User: The target is prephenate dehydrogenase: MDVLVVGAGDMGQWFARALDAHAADPPDLAFLDTDSTVARTAGDTVGGRTVSPETTEHFDLVCVAVPMPVTVDAIETYAANADRAICDLAGIMADPVAAMAEHAPDCERVSFHPLFAPSNAPGNVPLVAEEPGPVTNQVRAALTAAGNDLFETTPAEHDAAMETVQARTHAAILAFGLAAESVPERFQTPISAGLLDLLETVTAGEPRVYADIQAAFDGAEDVATAAERLAEADDETFEELYRSARPGEPTDE

The starting minibinder is: GFSETQRRNIRRILRNLRYYIADNEGGLFNEEQLEQLREYLEEVEFYADLMEGEDDDASEEEEEEFEEFKDRVRRFMLKHIMSAAGRR

Where does it sit?

Expert: Its first helix lies across target P69, D95 and A215. Its third runs along target V70 to T77, and binder M82 reaches the patch around target T34. Every structure and binding change here is a computational prediction, not an observation. Each mutant is built on the incumbent, the best binder so far, and compared with it.

User: Binder N16 hydrogen-bonds to target P69's backbone; binder A85 has no steady partner. Do N16→I and A85→G improve or worsen binding?

Expert: They are predicted to worsen it. I16 rests against target P69 and A215, the binder shifts, and its R12 trades a salt bridge with target D73 for one with D95. Isoleucine's side chain cannot make the hydrogen bond, which may hold the helix in register.

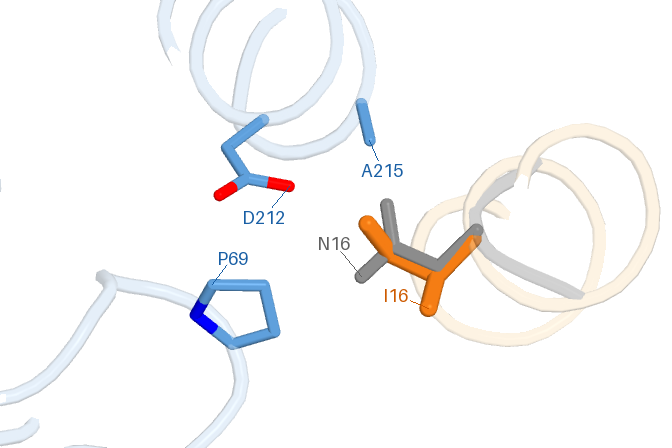
N16→I near target P69, D212 and A215, with the old side chain gray, the new orange and target residues blue. The close-ups each come from a single predicted structure, whose polar contacts are dashed; only those that persist from model to model count as bonds in the text.

User: Binder T5 grazes target E102. Does T5→Y with N16→I make the binder stickier?

Expert: No, less sticky in the model. Y5 meets target D95, and the same contacts rearrange, pointing to the shared N16→I as the likely cause.

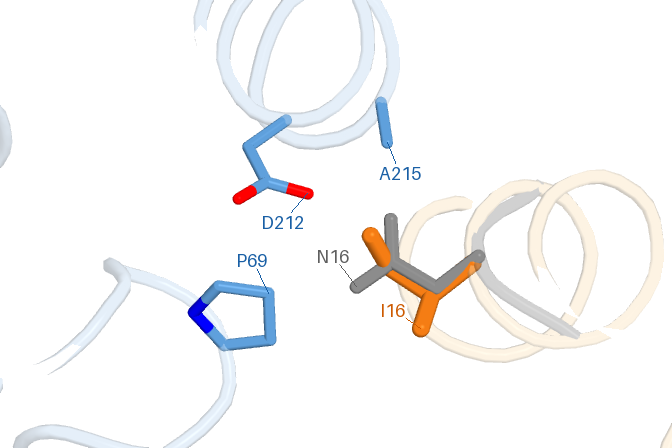
N16→I beside target P69, D212 and A215.

User: Binder D71 sits near the like-charged target E76. Does the mutant with D71→N and N16→K retain less affinity than the incumbent?

Expert: Yes, far less is predicted. No reliable pose emerges, so contacts cannot explain why.

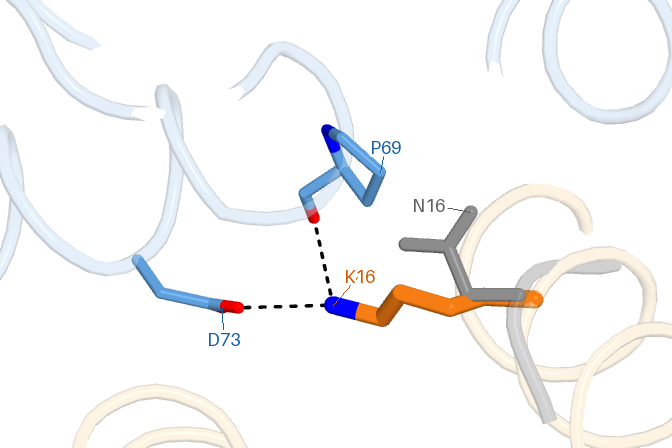
N16→K near target P69 and D73.

User: Binder Y19 touches target Q214 and A215, and binder Y20 touches target P69. Do Y19→F and Y20→V help or hurt?

Expert: They improve predicted binding, and this mutant becomes the incumbent. F19 nestles among target P69, A211, D212 and A215, while V20 only brushes the surface. Dropping a hydroxyl and shrinking the neighbor may let the ring settle on this largely nonpolar patch, though neither mutation is tested alone.

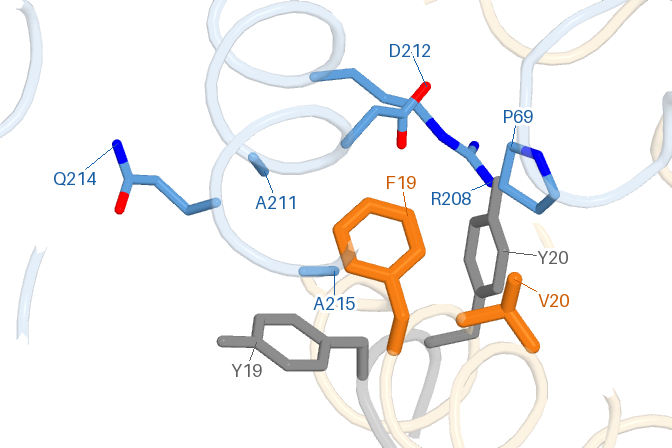
Y19→F and Y20→V with target P69, A211, D212 and A215.

User: Binder N16 now also leans on target P69, and binder A85 skims target P67 and R208. Do N16→D and A85→G make it stickier?

Expert: No, it is predicted to be less sticky. D16 still touches target P69 but loses the hydrogen bond, probably because aspartate cannot donate one to a backbone carbonyl.

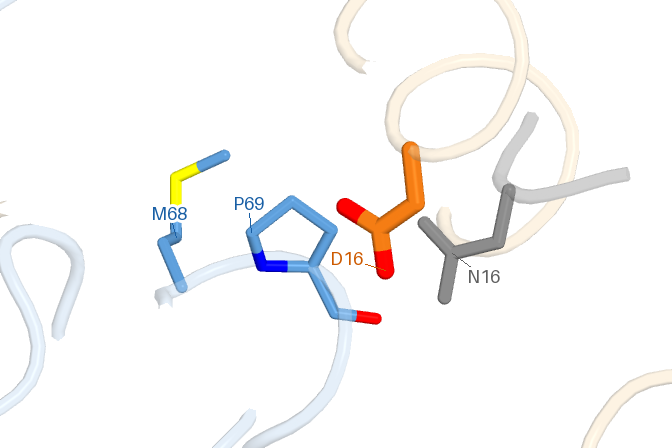
N16→D beside target M68 and P69.

User: Binder R74 touches target D73, salt-bridges to E76 and hydrogen-bonds to T77; binder I81 covers target V70. Do R74→L and I81→D leave less affinity?

Expert: Yes, far less by prediction, with no dependable placement. Losing arginine's polar bonds and putting a charge against valine could both contribute.

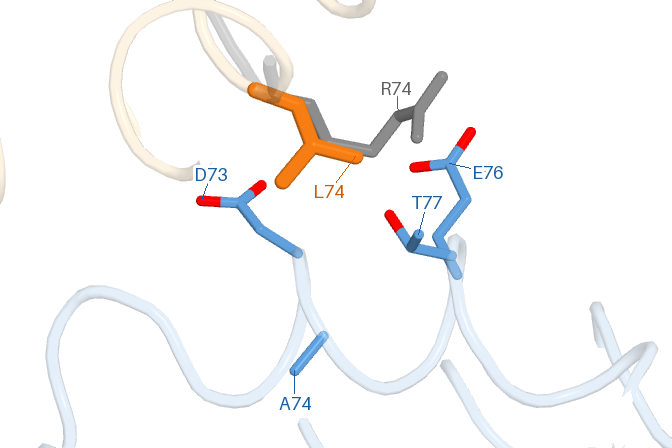
R74→L overlaid on the earlier pose, with target D73, E76 and T77.

User: Binder M82 lies against target V6, L32, D33, T34 and V66. Does M82→Y with N16→H improve or worsen binding?

Expert: Modelled binding worsens sharply, and the pose is uncertain. Tyrosine may fit poorly where flexible methionine sits, but position 16 changes too.

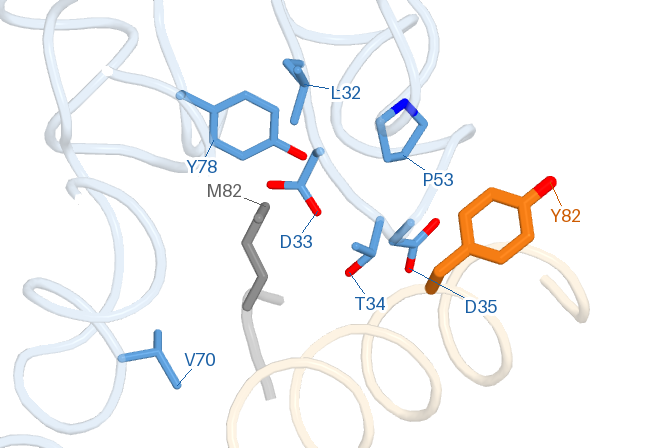
M82→Y overlaid on the earlier pose, near target L32, D33 and T34.

User: Binder R15 pairs with target D95 and touches A215; binder A84 has no regular contact. Do R15→I and A84→L make it stickier?

Expert: No, much less sticky in the prediction, with no clear docking position. The missing positive charge near target D95 is one possible cause.

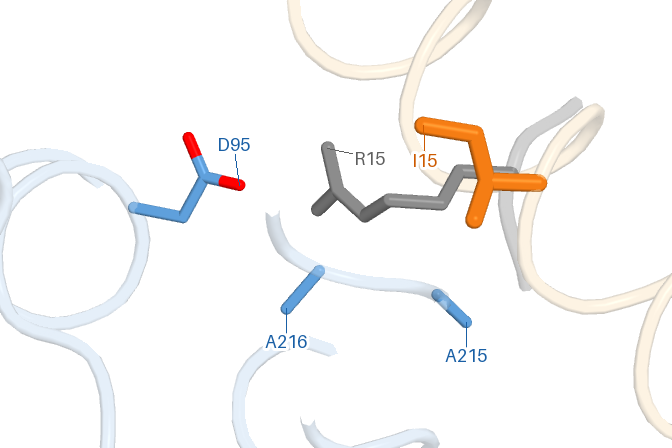
R15→I with target D95, A215 and A216.

User: Binder D23 salt-bridges to target R208. Does D23→F, with R74→N opposite target E76 and T77, retain less affinity?

Expert: Yes, far less computed affinity. F23 hardly reaches target A211, while N74 touches target D73 and hydrogen-bonds to E76. Both salt bridges vanish, which plausibly explains the drop.

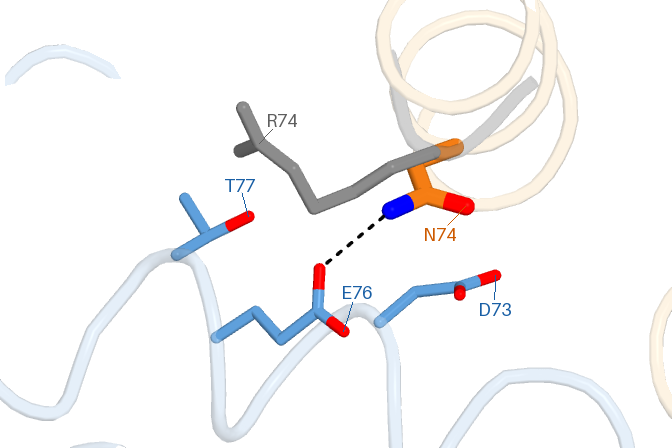
R74→N beside target D73, E76 and T77.

User: Binder N16 and F19 both contact target P69. Do N16→R and F19→H improve or worsen binding?

Expert: They greatly worsen predicted binding, and the binder cannot be placed with confidence. A long charged side chain and a more polar ring may both suit this patch poorly.

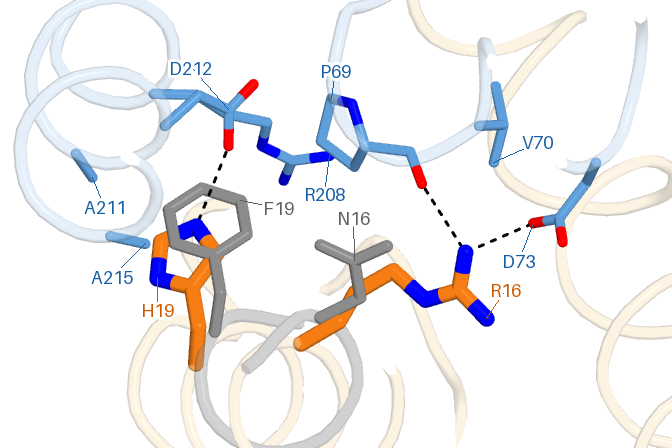
N16→R and F19→H near target P69, D73, A211 and A215.

User: Binder R12 touches target V72 and D95 and salt-bridges to D73. Is the mutant with R12→M and N16→F stickier?

Expert: No, it is modelled as far less sticky, without a trustworthy pose. Removing two polar anchors together is a likely reason.

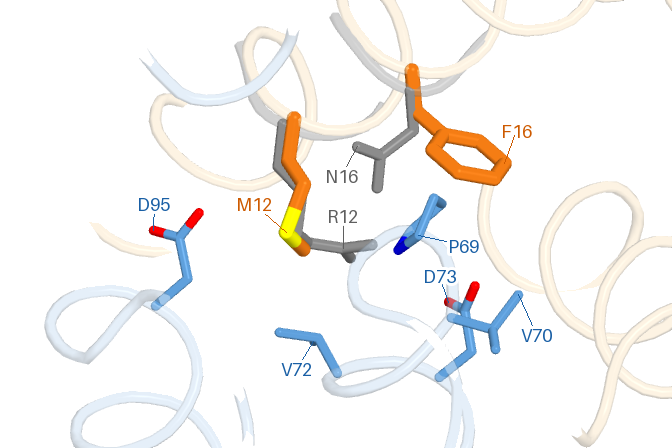
R12→M and N16→F overlaid on the earlier pose, with target P69, D73 and D95.

User: Binder M77 rests on target V70, and binder R15 pairs with target D95. Do M77→F and R15→W leave less affinity?

Expert: Yes, much less is expected. F77 still meets target V70, but W15 moves to target D212, the pose changes, and binder F19 loses target A211, D212 and A215. Tryptophan may displace that ring as well as forfeit the salt bridge.

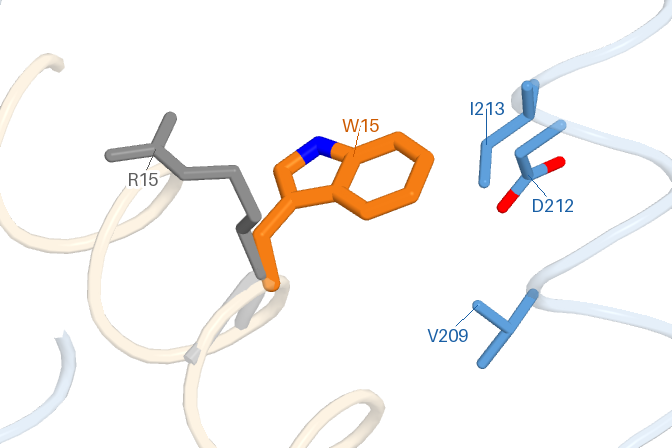
R15→W near target V209, D212 and I213.

User: Binder D23 pairs with target R208, and binder M82 spans the patch around target T34. Do D23→E and M82→L improve or worsen binding?

Expert: Neither; the prediction looks neutral, so the incumbent stays. E23 loses the salt bridge, and L82 keeps only target T34 and V66. New contacts from binder V20 and M77 to target P69 may compensate.

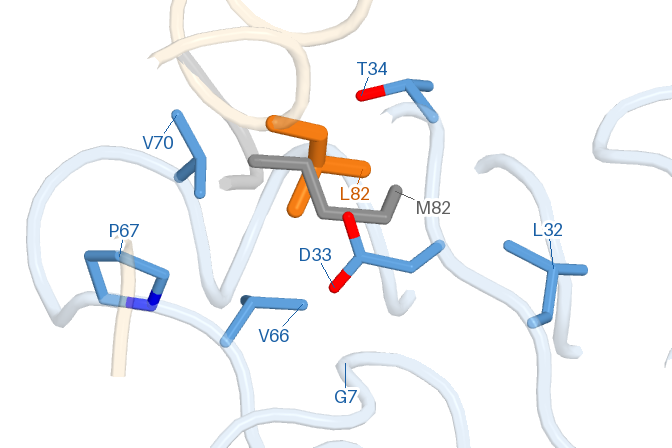
M82→L among target L32, D33, T34 and V66.

User: Binder R8 touches target A98, and binder R88 lies near the like-charged target R208. Do R8→D and R88→L make it stickier?

Expert: No, less sticky in the model. D8 has no lasting contact, and L88 merely grazes target R208 and V209. Aspartate may be too short, and unwelcome near target D95.

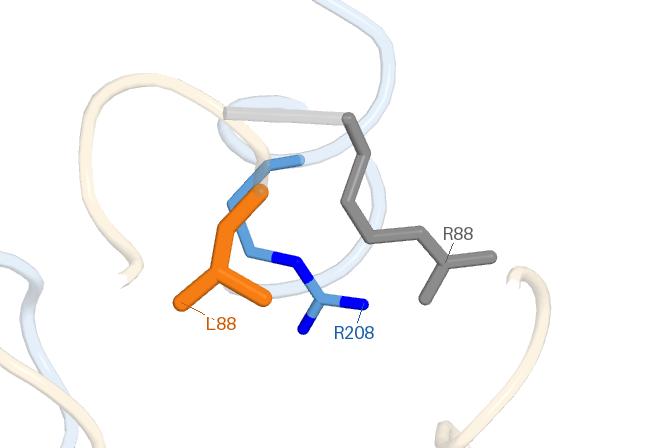
R88→L beside target R208.

User: Binder L28 brushes target R208, while binder L78 sits on target D73, A74 and T77. Does the mutant with L28→E and L78→S retain less affinity?

Expert: Yes, predicted affinity falls steeply, and the pose is unresolved. Small, polar serine probably cannot replace leucine's packing, though E28 may contribute.

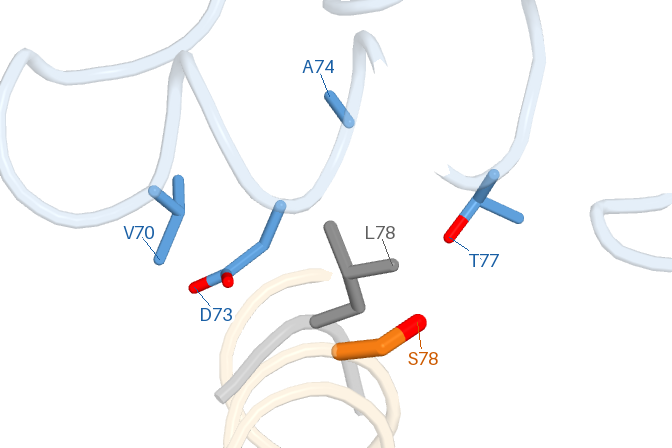
L78→S overlaid on the earlier pose, with target V70, D73, A74 and T77.

User: Binder R12 and N16 hold target D73 and P69. Do R12→Y and N16→E improve or worsen binding?

Expert: Computed binding is far worse, with no convincing pose. Tyrosine lacks arginine's charge and glutamate lacks asparagine's donor, so both links are presumably lost.

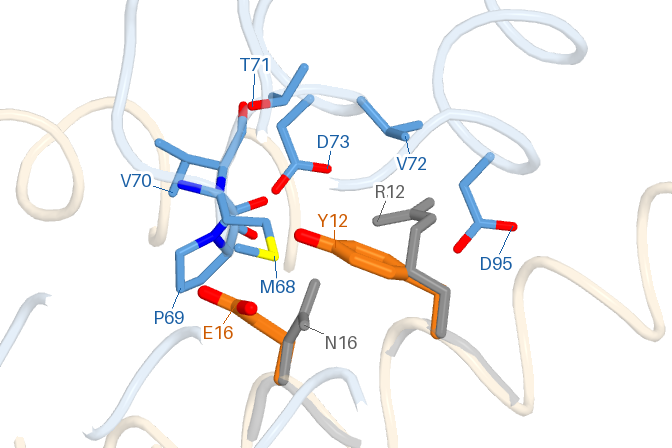
R12→Y and N16→E overlaid on the earlier pose, near target P69, D73 and D95.

User: Binder T5 just reaches target E102, and binder I81 covers target V70. Do T5→Y and I81→L make it stickier?

Expert: Yes, stickier by prediction, and both are kept. Y5 hydrogen-bonds to target E76 and H103 and lies against A98, A99, E102 and H103, while L81 stays on target V70. Tyrosine's reach and hydroxyl may help, as may leucine's shape; their shares are unresolved. The earlier loss with T5→Y came alongside N16→I and a shifted pose.

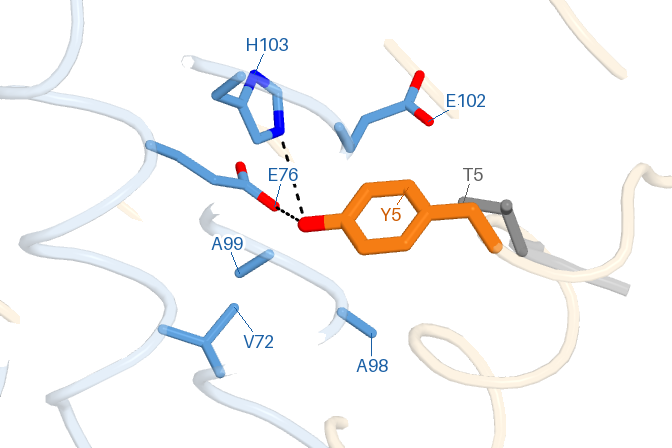
T5→Y among target E76, A98, A99, E102 and H103.

User: Which design is best overall?

Expert: The one carrying T5→Y, Y19→F, Y20→V and I81→L: GFSEYQRRNIRRILRNLRFVIADNEGGLFNEEQLEQLREYLEEVEFYADLMEGEDDDASEEEEEEFEEFKDRVRRFMLKHLMSAAGRR

Its interface is confidently modelled, and it is predicted to bind far better than the start.

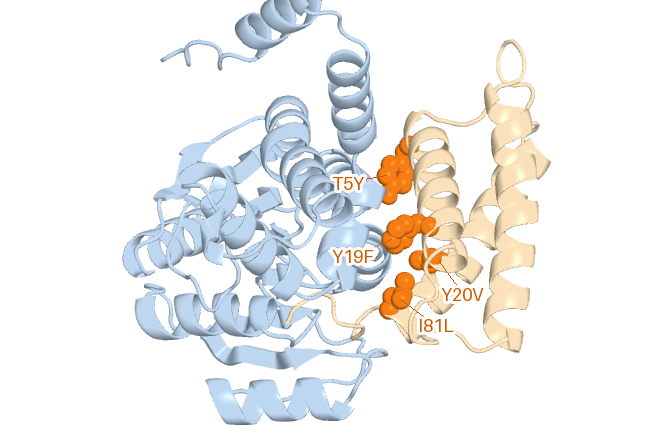
The final complex, with the target pale blue, the binder pale orange and the mutated side chains as orange spheres.

User: What does this target want from a binder?

Expert: The predictions favor polar anchors around nonpolar packing, though paired mutations make each position's role an inference. On the binder's first helix, they favor tyrosine at 5 toward target H103, arginine at 8, 12 and 15 near target D73 and D95, asparagine at 16 for target P69's backbone, and phenylalanine at 19 on target A211 and A215, beside a small residue at 20.

Further along, they favor binder R74 against target E76 and T77, leucines at 78 and 81 over target V70, and methionine or perhaps leucine at 82. Binder D23's salt bridge looks more negotiable. They disfavor replacing binder N16, removing those arginines, or making the nonpolar contacts at 19, 78 and 81 polar.